Biochemist: The target is a carboxymuconolactone decarboxylase family protein from Gammaproteobacteria.

Target sequence: MSDSKRDQGIARYHEVYCNQLPEPPAEGEDRFFDFMLGSLFGELWSDDTLSIRDRRLLLLGAIAAQGEEMTFSIQAESAYRRGELSPEQLEEAVLFLTQYVGYPRASKLRLTLLGLIDKWRKAAETE

Starting minibinder: SDSRLDELARYVYEKNKEDPHYSQGFFVTLDEKEEVVPMSLEEVRAKLAEYAGSDSIEDLYNYFMRMGAVFVKYLFGDEFLELLERLAKQ

Here is the predicted structure of the unmutated complex.
Amino acid sequence: MSDSKRDQGIARYHEVYCNQLPEPPAEGEDRFFDFMLGSLFGELWSDDTLSIRDRRLLLLGAIAAQGEEMTFSIQAESAYRRGELSPEQLEEAVLFLTQYVGYPRASKLRLTLLGLIDKWRKAAETE
Amino acid sequence: SDSRLDELARYVYEKNKEDPHYSQGFFVTLDEKEEVVPMSLEEVRAKLAEYAGSDSIEDLYNYFMRMGAVFVKYLFGDEFLELLERLAKQ
Repeated sequence: MSDSKRDQGIARYHEVYCNQLPEPPAEGEDRFFDFMLGSLFGELWSDDTLSIRDRRLLLLGAIAAQGEEMTFSIQAESAYRRGELSPEQLEEAVLFLTQYVGYPRASKLRLTLLGLIDKWRKAAETE
Repeated sequence: SDSRLDELARYVYEKNKEDPHYSQGFFVTLDEKEEVVPMSLEEVRAKLAEYAGSDSIEDLYNYFMRMGAVFVKYLFGDEFLELLERLAKQ
């Protein structure tokens, strides 16, 4: 994997996660991450055919179908911090996705979102 | 029951008591006033077992490692990951 594609991928990784995540592993330490940084972040997330926000919404749909509230938390936090989606828009997204993936699976995402909104609201009160 | 999983649950529970937003929204529940509050120790323990799909610390470790160490560090911090790794290797 070339350094320039990986370097672009690292920059995009930090942009997509709004600088919230730690530095990824060094090249060669984790081959899973090497492909993630080069291909997923360096090429797909870097392509402007779909905006970061549009790709985020697609990803939230995929996460809802899997019922993965931890992955949901990471993406929702980034969407909020980047101004891609408001708390109200995130609530609407969860409600909408619930109709396609089912209430049992989606209820975990909703509870997670309520926890994040509580965090964001209280942080705003102390600023 | 796996005592190592009990130990990890206690760590999470104590961190949640100190900071109810420690768990980034997924070790919380609603109280009778519909306010967001941290889960009890029993609830945290049950949720960890649910993630693992079993009562096994090794299964839980595998669940978190499929997510990736970077994301676990973000969600729970370095100390949590170090504890998880240590317990899973016992």

Structural biologist: All structures and outcomes here are predictions from modelled interfaces, not measurements.

Biochemist: What happens with V to L at position 36 of the binder?

Structural biologist: The calculation is indifferent, so the starting design remains the incumbent. On the binder's second strand, V36 rests against target L114, G115 and D118. Leucine keeps L114 and D118 but leaves G115, so its extra carbon seems to buy nothing.

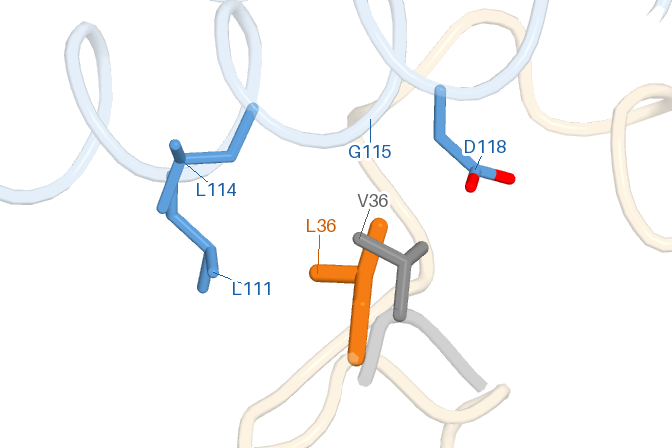
V to L at binder position 36, with the old side chain gray, the new one orange, and target L111, L114, G115 and D118 blue. Dashes in these pictures mark polar contacts in a single prediction; the text follows the consensus of the predictions, so the two can differ.

Biochemist: And F to M at position 71?

Structural biologist: That is a predicted loss. From the fourth helix, F71 reaches target Y17, L21, F33 and I74. Methionine retains only L21 and I74, and binder Y63 also loses its hydrogen bond to target E68. A thin, flexible chain probably fills this partly aromatic patch less well than a ring.

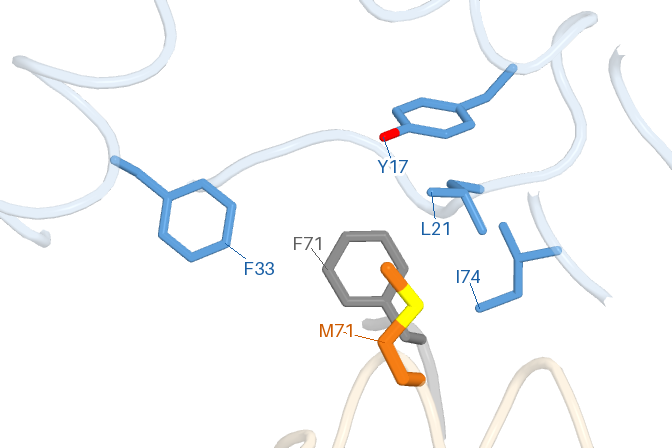
F to M at binder position 71, with target Y17, L21, F33 and I74.

Biochemist: How about G to E at position 25?

Structural biologist: No predicted change to speak of. The loop glycine only skims the target, whereas glutamate forms a salt bridge to target K119 and a hydrogen bond to S73, and meets T112, G115 and L116. However, it lies near the target's negative E77, and hydrogen bonds from binder H21 to target D118 and from the binder's Q24 backbone to target S73 disappear. These effects may cancel.

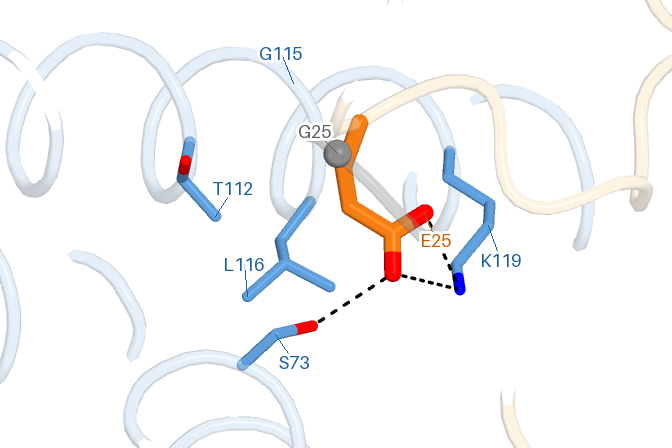
G to E at binder position 25, with target S73, T112, G115, L116 and K119.

Biochemist: What does M to L at position 67 do?

Structural biologist: The calculation rates it level with the incumbent. Both side chains sit against target M70 from the third helix, suggesting that either hydrophobic shape serves.

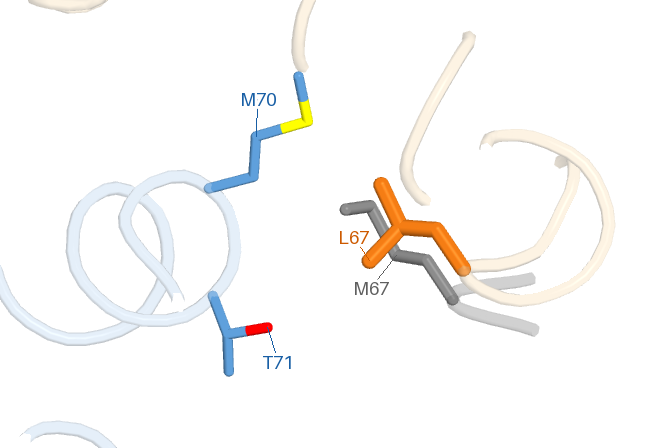
M to L at binder position 67, with target M70 and T71.

Biochemist: And L to F at position 75?

Structural biologist: The calculation disfavors it. L75, in the fourth helix, contacts target M70 and I74. Phenylalanine keeps those and adds S73, but binder F71 parts from target Y17. The larger ring may disturb its neighbor's fit.

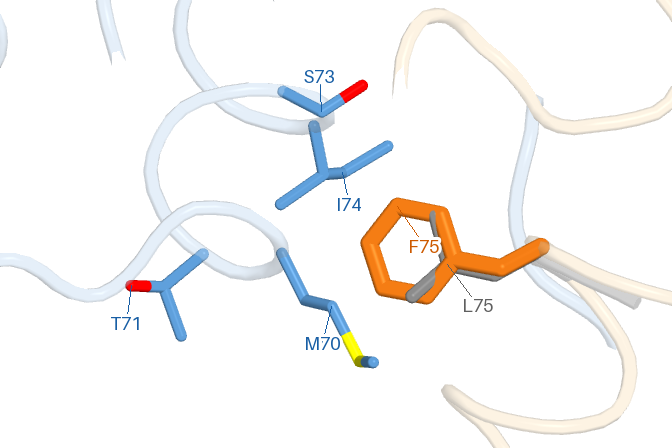
L to F at binder position 75, with target M70, T71, S73 and I74.

Biochemist: What about P to I at position 20?

Structural biologist: This is a predicted gain, and the variant becomes the incumbent. Neither residue has a lasting contact with the target, so the contacts don't explain it. Removing proline's backbone constraint might help the loop carrying binder H21 and Q24 to settle, but that is conjecture.

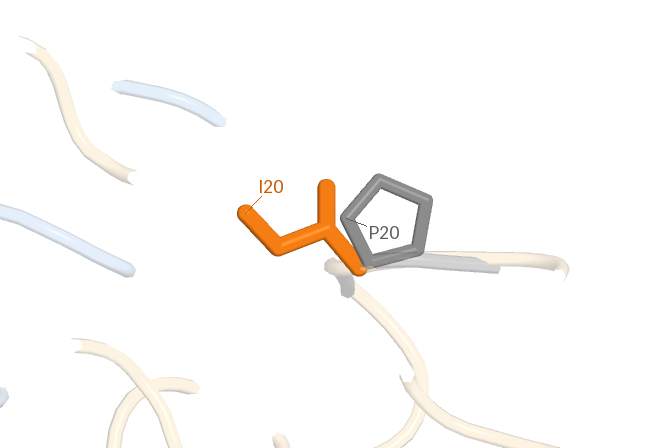
P to I at binder position 20, with no target residue close enough to draw.

Biochemist: With I20 in place, how does E to T at position 50 fare?

Structural biologist: It comes out about even in the prediction, and the incumbent stays. E50, in the second helix, forms a salt bridge with target K108, while the short, neutral threonine makes no persistent contact. That bridge apparently contributes little.

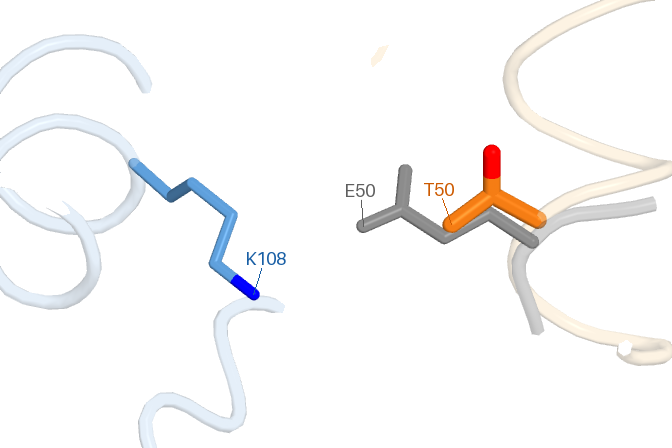
E to T at binder position 50, with target K108.

Biochemist: And H to W at position 21?

Structural biologist: The predicted loss is large. From its loop, H21 hydrogen-bonds to target D118 and lies along K119 and K122. Tryptophan loses that bond and only grazes target K119 and A123. Its bulky double ring probably cannot sit where histidine does.

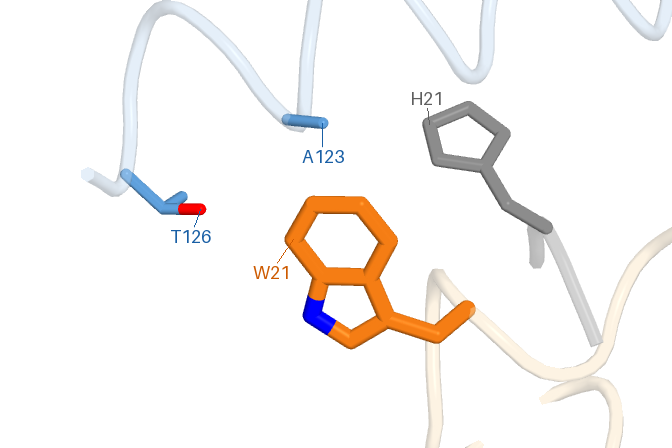
H to W at binder position 21, with the old binder overlaid on the new pose and target A123 and T126 shown.

Biochemist: What comes of V to F at position 28?

Structural biologist: It is disfavored by the calculation. V28, on the first strand, touches target L111. Phenylalanine extends to L114 and G115 as well, but binder L30 loses target L111 and binder V36 loses target L114. The ring seems to take over surface its neighbors already cover.

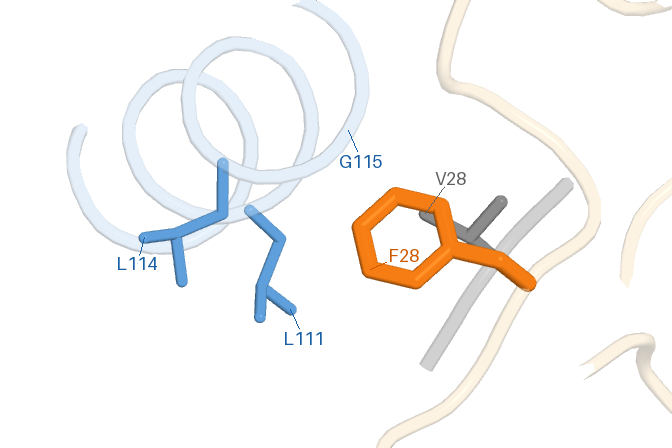
V to F at binder position 28, with target L111, L114 and G115.

Biochemist: How about F to N at position 76?

Structural biologist: The prediction is a loss. F76, in the fourth helix, leans on target M70, and the small, polar asparagine gives that up. Binder F71 also loses target Y17 and F33, and binder Y51 no longer nestles against target E69. The ring plausibly supports the surrounding hydrophobic cluster too.

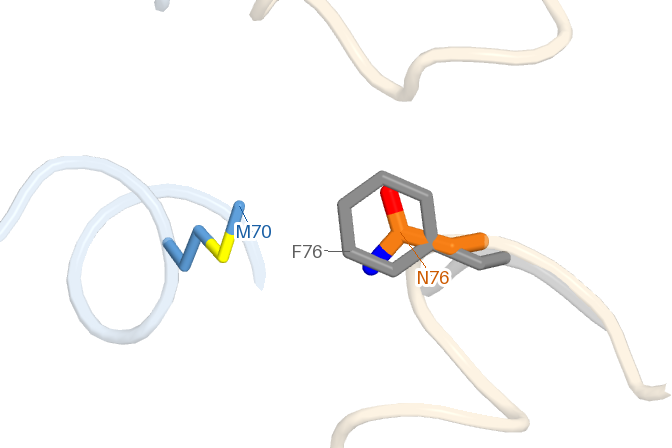
F to N at binder position 76, with target M70.

Biochemist: Back at position 21, what about H to Y?

Structural biologist: The calculation disfavors this swap, though less than tryptophan. Tyrosine preserves the hydrogen bond to target D118 and the contacts with K119 and K122, and even adds a hydrogen bond to K122, so the contacts don't account for the loss. Both replacements are larger than histidine, which hints that compactness matters.

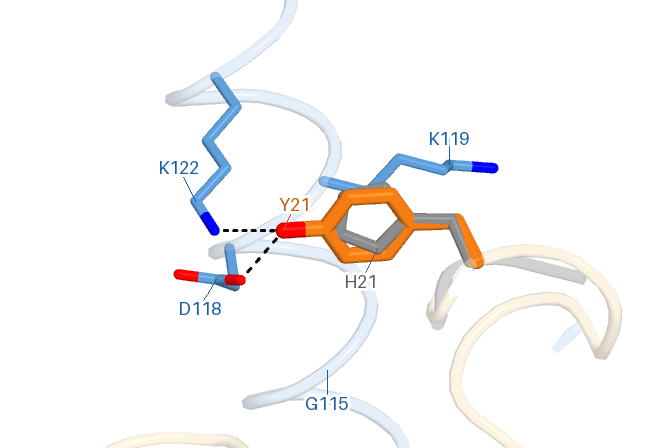
H to Y at binder position 21, with target G115, D118, K119 and K122.

Biochemist: And E to K at position 50?

Structural biologist: Predicted binding is essentially unchanged. The salt bridge to target K108 goes, and lysine finds no regular partner. With both a neutral and a positive replacement tolerated, charge here looks unimportant, perhaps because the side chain can turn toward water.

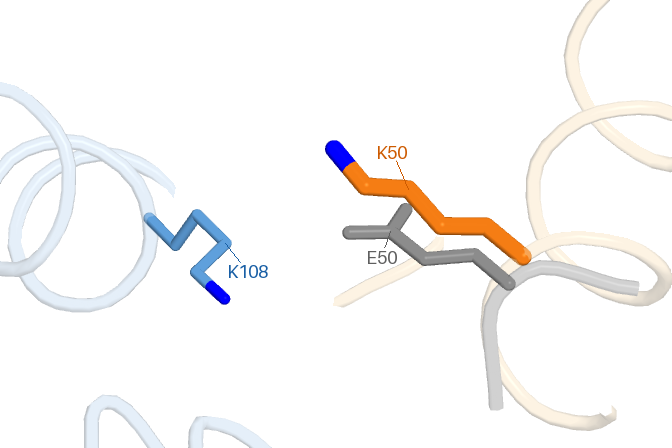
E to K at binder position 50, with target K108.

Biochemist: What does V to W at position 28 give?

Structural biologist: A predicted loss. Tryptophan trades valine's contact with target L111 for one with G115. Its contacts differ from phenylalanine's, yet both rings are disfavored, so this strand position probably suits a smaller side chain.

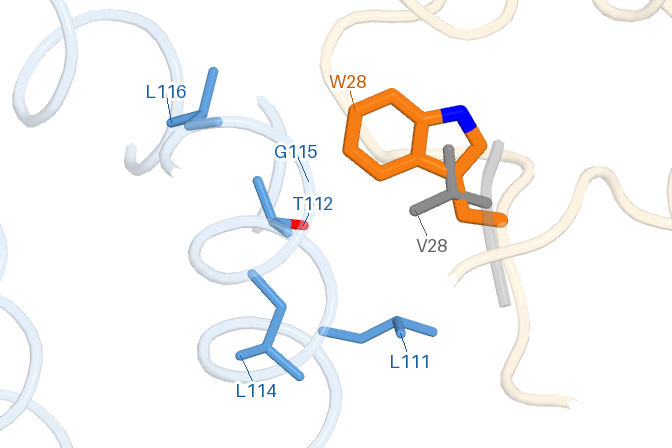
V to W at binder position 28, with target L111, T112, L114, G115 and L116.

Biochemist: And F to I at position 26?

Structural biologist: The calculation favors it, so I26 joins I20 in the incumbent. In this loop, phenylalanine contacts target M70 and S73, whereas isoleucine contacts M70 and E69. Binder V70 also loses touch with target L21. The compact, branched chain may fit better beside target M70. Reaching E69 is unlikely to be the whole reason, since F26 does so in several neutral or disfavored variants.

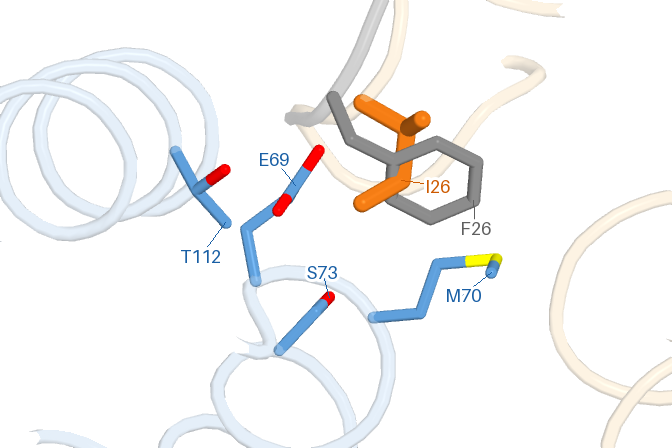
F to I at binder position 26, with target E69, M70, S73 and T112.

Biochemist: On that background, what about L to V at position 30?

Structural biologist: The calculation shows no real preference, and leucine stays. From the first strand, L30 lies against target L111 and L114, which the shorter valine only brushes. Close contact here seems dispensable.

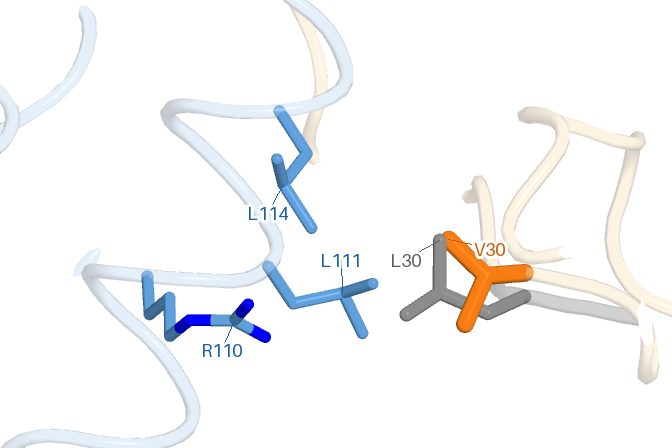
L to V at binder position 30, with target R110, L111 and L114.

Biochemist: How does F to M at position 64 do?

Structural biologist: It is a predicted tie. Methionine keeps the contact that F64 makes from the third helix to target M70. Unlike position 71, this site appears content with a hydrophobic chain that has no ring.

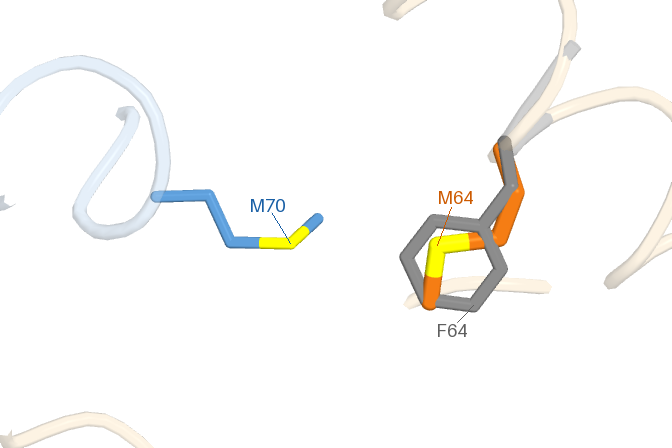
F to M at binder position 64, with target M70.

Biochemist: And K to R at position 73?

Structural biologist: It is neutral in the calculation, so the incumbent stands. K73, in the fourth helix, rests against target P22, and arginine makes only glancing contact there. The charge is conserved, and that small contact seems to matter little.

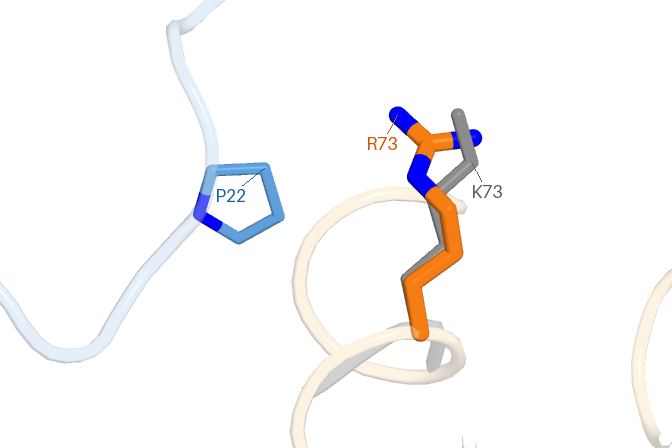
K to R at binder position 73, with target P22.

Biochemist: Which design is best overall?

Structural biologist: The one carrying P to I at position 20 and F to I at position 26. Its predicted gain over the start is large, and its interface is modelled with confidence.

Final sequence: SDSRLDELARYVYEKNKEDIHYSQGIFVTLDEKEEVVPMSLEEVRAKLAEYAGSDSIEDLYNYFMRMGAVFVKYLFGDEFLELLERLAKQ

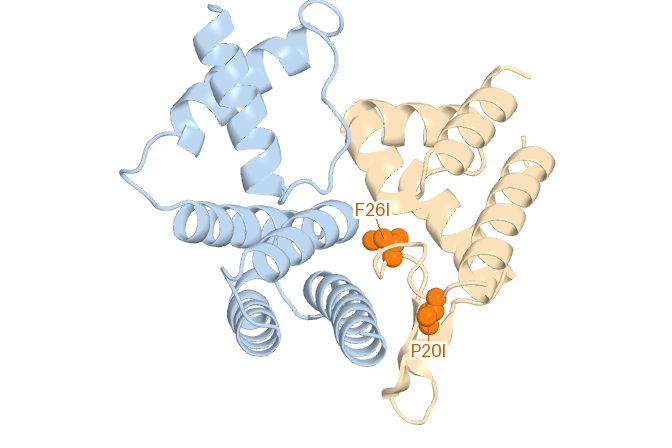
The final complex, with the target pale blue, the binder pale orange, and side chains that differ from the start as orange spheres.

Biochemist: So what does this target want from a binder?

Structural biologist: The predictions favor a hydrophobic cluster around target M70, supplied by binder I26, Y51, Y63, F64, M67, L75 and F76. They prefer isoleucine to phenylalanine at 26, leucine to phenylalanine at 75, and phenylalanine to asparagine at 76, while accepting methionine at 64 or leucine at 67. Nearby, binder F71 is best left aromatic, facing target Y17, L21 and I74.

Along target L111 and L114, modest aliphatic side chains suit binder positions 28, 30 and 36. In the binder's loop, the predictions favor histidine at 21, bonded to target D118, and isoleucine over proline at 20. Other modelled polar links join binder Q24 to target S73 and K119, binder K47 and Y51 to target E69, and binder Y63 to target E68, though no swap tests those binder residues directly. Charge at binder position 50 appears optional.

The predictions argue against larger rings at binder positions 21, 28 and 75, against removing the rings at 71 and 76, and against assuming that more contacts mean a better design.